Side-chain substitutions in a minibinder against a Chloroflexota nucleotidyltransferase

The binder covers one face of a target helix, where acidic residues lie beside an exposed tryptophan and phenylalanine, and extends over a neighboring, largely nonpolar strand. The target is a nucleotidyltransferase from unclassified Chloroflexota, possibly a single domain of it, and the binder is a helical miniprotein of 82 residues. All structures and outcomes here are computed, and none has been checked by experiment.

Target sequence: MKKEKIAESNLSLVQKFKQRLSAITGDVQIILFGSTARGDATEGSDIDICIIVPNLDRNIRDIILEIAWELSFEGGRVIAPVIVERKEIETGLLRFSPFFQTVTKEGIRV

Starting binder: SREEILEVLEFRLRRNPEKIERMVEERAEEMGEEEALKDVLRTLARVALPGEDVGEIDRIVRENLDELREIFEEAKEAARRQ

Computed backbone of the complex, before any changes:
Amino acid sequence: MKKEKIAESNLSLVQKFKQRLSAITGDVQIILFGSTARGDATEGSDIDICIIVPNLDRNIRDIILEIAWELSFEGGRVIAPVIVERKEIETGLLRFSPFFQTVTKEGIRV
Amino acid sequence: SREEILEVLEFRLRRNPEKIERMVEERAEEMGEEEALKDVLRTLARVALPGEDVGEIDRIVRENLDELREIFEEAKEAARRQ
């Protein structure tokens, strides 16, 4: 499969993720990053997403992981969610981390 | 780590065993029940622990499959009583 087709397929799967999560909770941001966002994903690549929630608790984390797990099976590739709380980016030190700088630089808002 | 992988798997097996059973059944026709269970467990761990080494996850699932199956069967029985 050409790399453009892999990226389109991965984005489509993440859009389904957003649709399912939005049906359960609002006010979440999803940013696709990593190899899919850079355009160098292969068939074996994980789909890296950063999910920004207003308030993180065990319940919302479990919901996100369950949706990611279900869609990983449907799509035949692993969705790898990194879940962060909005305040950690807005006022916390996470906004200066190499992780977040990568997400900001190469990320695709979904 | 081995401990984090097993902890996640035990938690997910106990939390939603009927859903996991359905996923195993859907795959078992193609690859057999044991391989399907391993595939479901590996995927669970990879999704829950995205920074964890894939080879480590595969090894831990293989080496602990009997224990994980016991937990899974126990969880399924408990769910059916409700």

In the starting model, binder helix 1 meets target Asp62, and helix 2 lies across target Glu66, Trp69, Glu70 and Phe73. Helix 3 and the loop after it reach from those aromatic rings to target Ala80 and Pro81. Each trial makes a substitution in the binder and is compared with the reference, the best design up to that point.

In trial 1, Val40Ile in helix 3 leaves the score essentially unchanged. Both side chains pack against target Phe73, so the added methyl group appears to be tolerated without benefit. The starting design remains the reference.

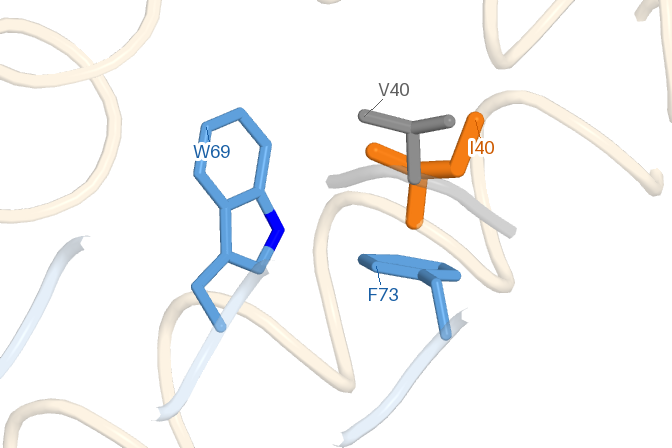
Val40Ile beside target Trp69 and Phe73, with the old side chain gray, the new one orange and target residues blue, as in all the close-ups. Each close-up shows one of several predicted models, with close polar atoms joined by dashes; the text follows the consensus of the predictions, so the two can differ.

Trial 2, Phe11Tyr in helix 1, is favored by the calculation. Phenylalanine only rests against target Asp62, whereas tyrosine keeps that contact and adds a hydrogen bond, plausibly because its hydroxyl suits a carboxylate. Binder Val47 also gains contact with target Leu65. Tyr11 enters the reference.

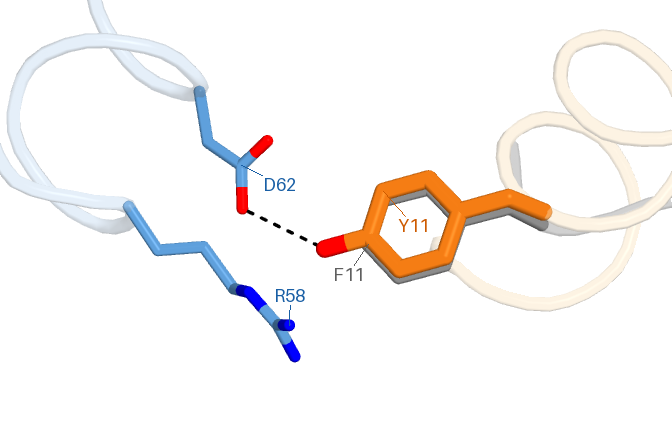
Phe11Tyr with target Arg58 and Asp62.

With Val47His in helix 3, trial 3, the modelled interface deteriorates sharply. Valine nestles among target Leu65, Ala68, Trp69 and Pro81, while the variant yields no reliable binding arrangement. A larger, polar ring probably cannot fit this hydrophobic recess, and valine is retained.

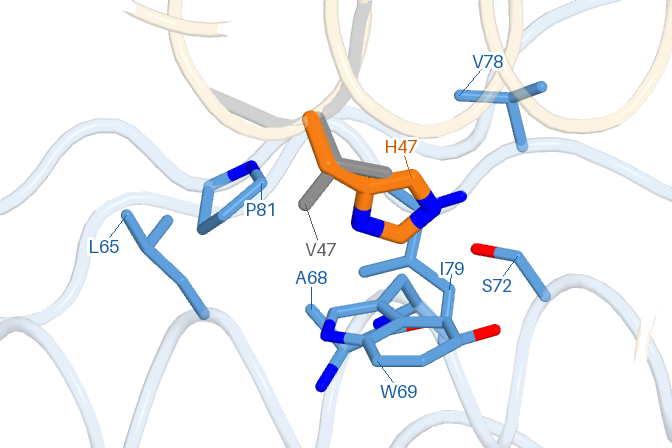
Val47His, laid onto the earlier design's pose, among target Leu65, Ala68, Trp69 and Pro81.

Trial 4 introduces Arg27Val in helix 2 and is inferior by the score. Either residue touches target Phe73, so the contacts do not explain the difference. Arginine, which stays, may cover the ring better with its long side chain.

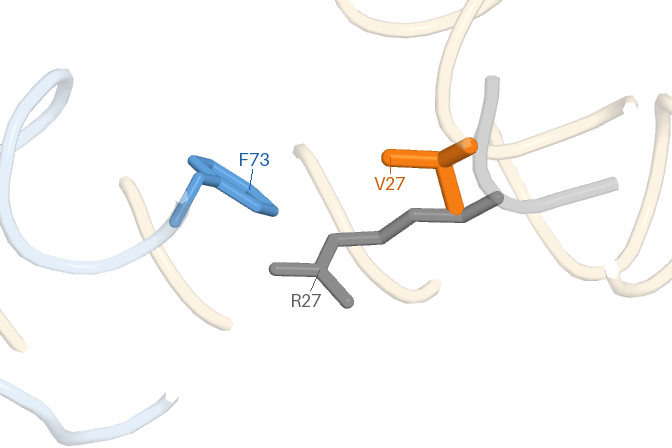
Arg27Val with target Phe73.

The calculation is indifferent to Ile20Val, trial 5. This helix 2 position still packs against target Trp69 when shortened by a methyl group, suggesting that either branched residue serves. The reference keeps isoleucine.

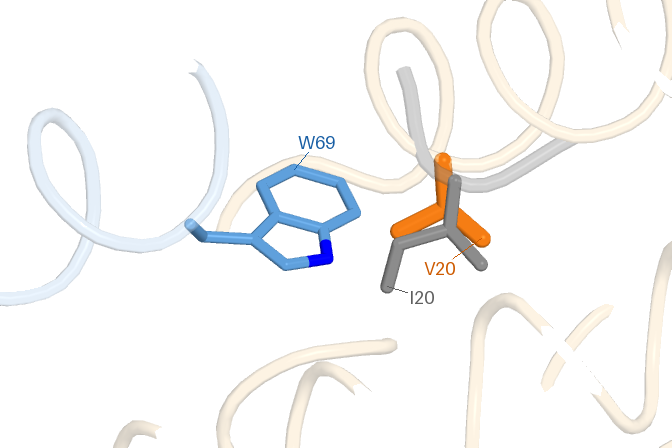
Ile20Val with target Trp69.

In trial 6, Met23His in helix 2 is expected to enhance affinity. Methionine lies against target Trp69, Glu70 and Phe73. Histidine preserves both aromatic contacts and forms a hydrogen bond with Glu70, so a polar ring seems well suited to this border between aromatic and acidic surface. His23 is carried forward.

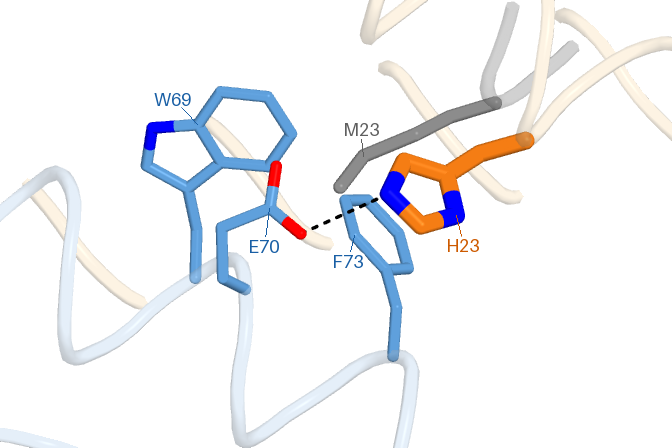
Met23His with target Trp69, Glu70 and Phe73.

The modelled interface improves with Asn16Arg, trial 7, in the loop between helices 1 and 2. Asparagine has no persistent partner, but arginine reaches target Glu66, lying against it and forming a salt bridge. Binder His23 gains packing against target Glu70, while binder Lys19 loses it and Pro50 leaves target Pro81. The new charge pair likely outweighs these losses, and Arg16 joins the reference.

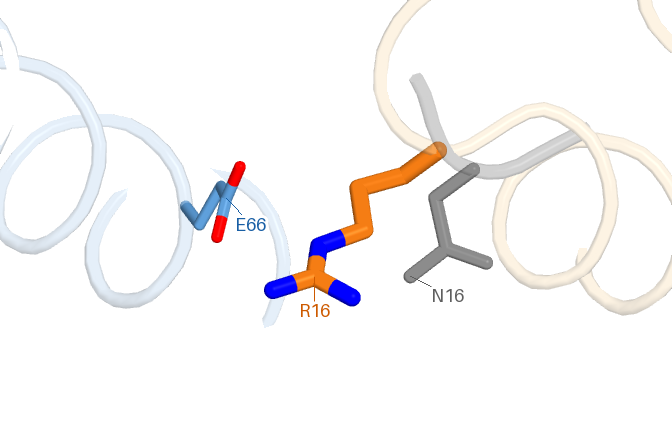
Asn16Arg with target Glu66.

Trial 8, Val47Leu in helix 3, is strongly disfavored by the calculation. In place of valine's fit against target Ala68, Trp69 and Pro81, there is no dependable model of the complex. Leucine is nonpolar yet fares as histidine does, which points to size or shape as the constraint. Val47 stays.

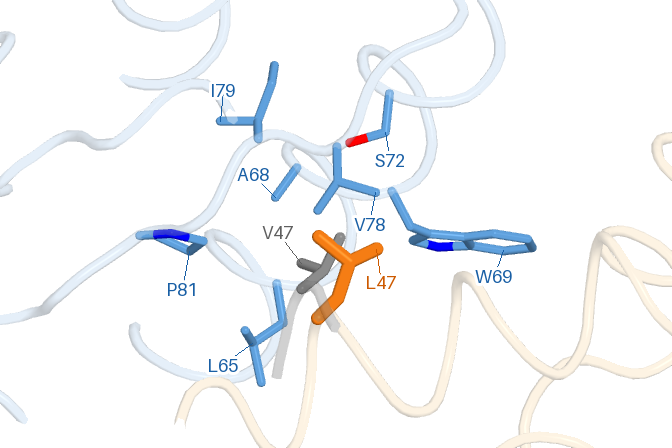
Val47Leu among target Ala68, Trp69 and Pro81.

Ile20Met in helix 2, trial 9, is expected to reduce affinity. Methionine gives up isoleucine's contact with target Trp69 and only grazes Phe73. Binder Arg12 shifts from target Leu65 to Trp69, which also gains a backbone hydrogen bond with binder Leu44, but binder Tyr11 loses its hold on target Asp62. A compact, branched residue apparently seats the interface better, and isoleucine is kept.

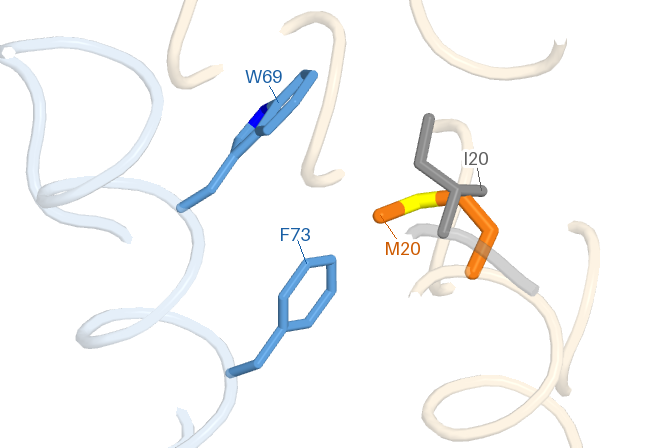
Ile20Met with target Trp69 and Phe73.

Trial 10, Thr43Ile in helix 3, scores about level with the reference. Both residues pack against target Phe73, and extra hydrophobicity seems to add little here. Threonine remains.

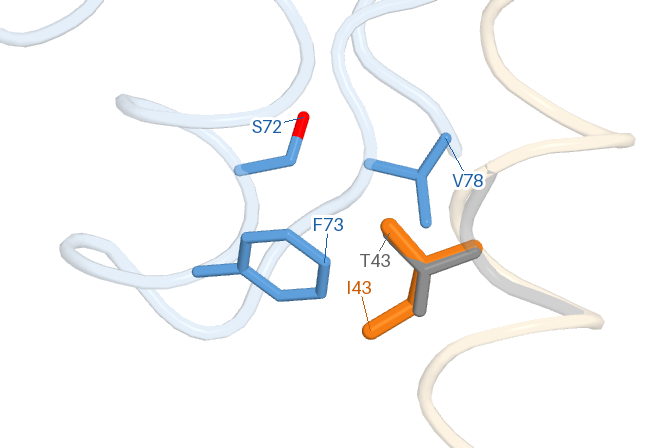
Thr43Ile with target Ser72, Phe73 and Val78.

In trial 11, Leu44Met in helix 3 is disfavored by the calculation. Leucine sits against target Trp69, whereas methionine makes no lasting contact with the target. The flexible, unbranched chain presumably supports the indole less well, and it is not adopted.

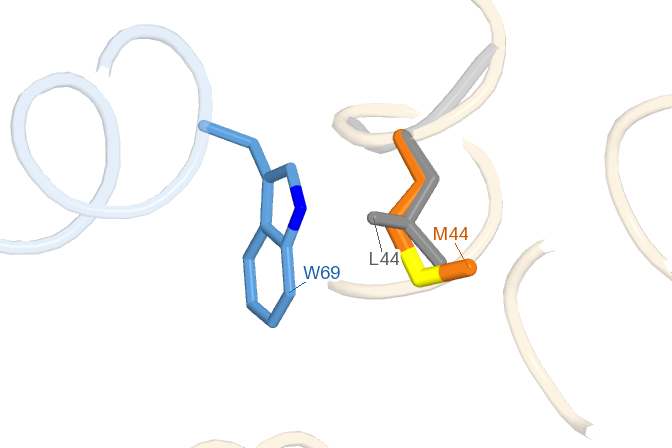
Leu44Met with target Trp69.

Trial 12, Tyr11Phe, restores the original helix 1 residue and is inferior by the score. The hydrogen bond to target Asp62 disappears, and the ring now only brushes that residue. Binder Lys19 gains a salt bridge to target Glu66 and Pro50 regains target Pro81, while binder Arg15 and His23 lose packing against target Glu66 and Glu70, respectively. Tyrosine is thus preferred in two backgrounds, which supports a role for its hydroxyl, and it is retained.

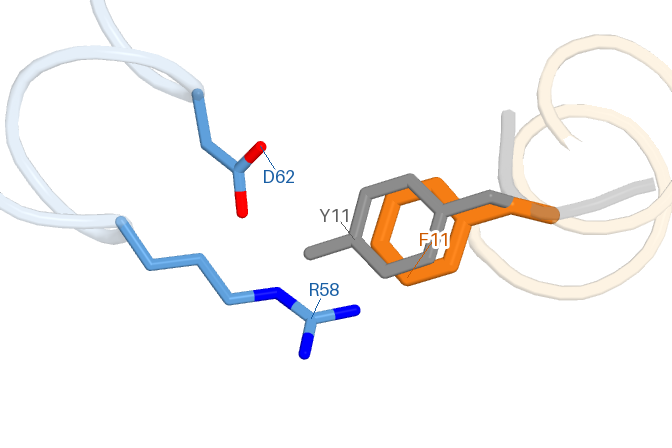
Tyr11Phe with target Arg58 and Asp62.

Arg12Met in helix 1, trial 13, is superior by the score. Arginine forms a salt bridge with target Asp62 and touches Leu65; methionine exchanges these for packing against Trp69. Binder Arg16 also reaches Trp69, Leu44 meets target Phe73, and Lys19 pairs with target Glu66. Binder Arg15 loses packing against Glu66, and His23 against Trp69 and Glu70. Nonpolar cover for the tryptophan may be worth more than the salt bridge, since binder Tyr11 and Arg15 already engage Asp62. Met12 enters the reference.

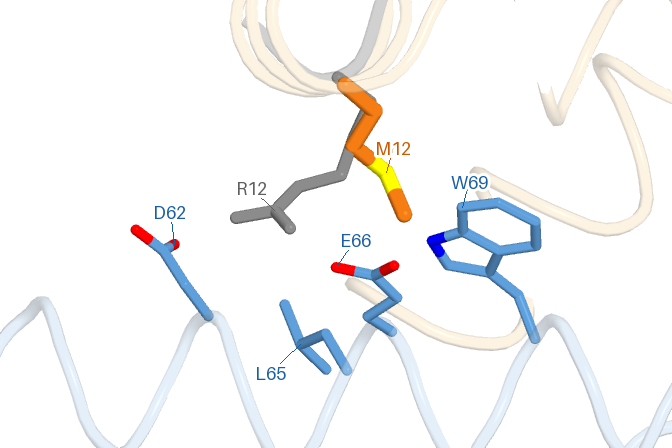
Arg12Met with target Asp62, Leu65, Glu66 and Trp69.

The modelled interface deteriorates in trial 14, Pro50Leu, in the loop after helix 3. Proline lies on target Ala80 and Val82, while leucine touches only Val82. Proline may both fit the strand more closely and stiffen the loop, and it stays.

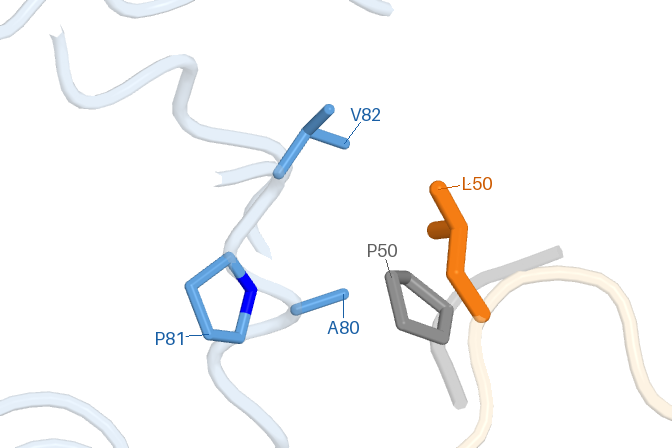
Pro50Leu with target Ala80, Pro81 and Val82.

In trial 15, Lys19Glu in helix 2 is expected to reduce affinity substantially. Lysine pairs with target Glu66 and packs against Trp69. Glutamate does neither and brings a negative charge close to target Glu70. Binder Arg15 also loses target Asp62, and Arg16 its packing against Glu66, suggesting that repulsion unsettles the surrounding charge pairs. The reference is unchanged.

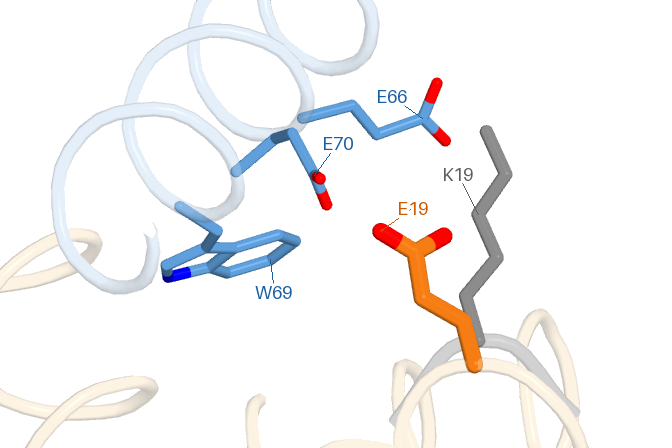
Lys19Glu with target Glu66, Trp69 and Glu70.

Trial 16, Leu44Asn in helix 3, is far inferior by the score. Leucine's packing against target Trp69 and Phe73 gives way to a backbone hydrogen bond with Trp69. Binder Arg16 also loses packing against target Glu66 and Trp69, and Pro50 against target Val82. A small polar amide probably leaves the rings poorly covered, and leucine is kept.

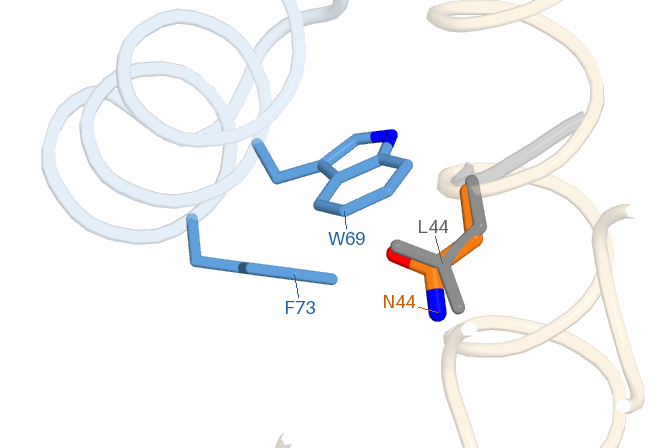
Leu44Asn with target Trp69 and Phe73.

The best design overall is that of trial 13, Phe11Tyr + Arg12Met + Asn16Arg + Met23His. It is far superior to the start by the score, and its interface is predicted with confidence. In this model binder His23 retains only its contact with target Phe73, so the hydrogen bond seen in trial 6 may be dispensable.

Final binder: SREEILEVLEYMLRRRPEKIERHVEERAEEMGEEEALKDVLRTLARVALPGEDVGEIDRIVRENLDELREIFEEAKEAARRQ

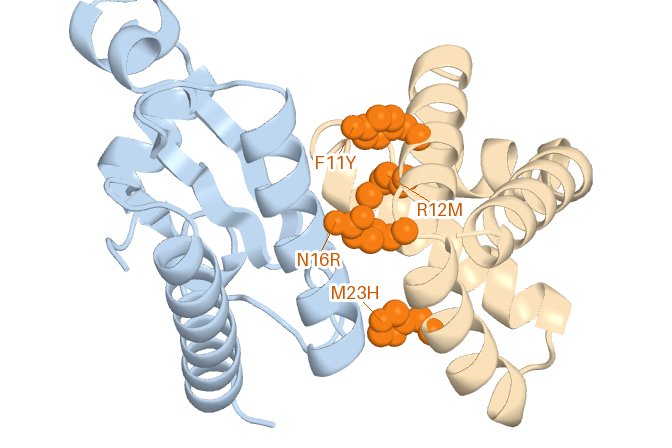
The final complex, with the target pale blue, the binder pale orange and side chains that differ from the start as orange spheres.

Against this target, the predictions favor close nonpolar packing around Trp69 and Phe73, flanked by partners for the acidic residues. On the binder, this means methionine at 12, isoleucine or valine at 20 and leucine at 44 against the tryptophan, with histidine at 23 and arginine at 27 beside the phenylalanine. Binder position 47 is best left as a small valine, and 50 as proline against the target strand. Target Asp62 and Glu66 are well served by a tyrosine hydroxyl at binder position 11 and positive charges at 15, 16 and 19, although Arg15 itself is not varied. Isoleucine at binder position 40 or 43 offers no predicted gain. The changes to avoid most are a larger residue at 47, a negative charge at 19 and a small polar residue at 44, followed by methionine at 20 or 44.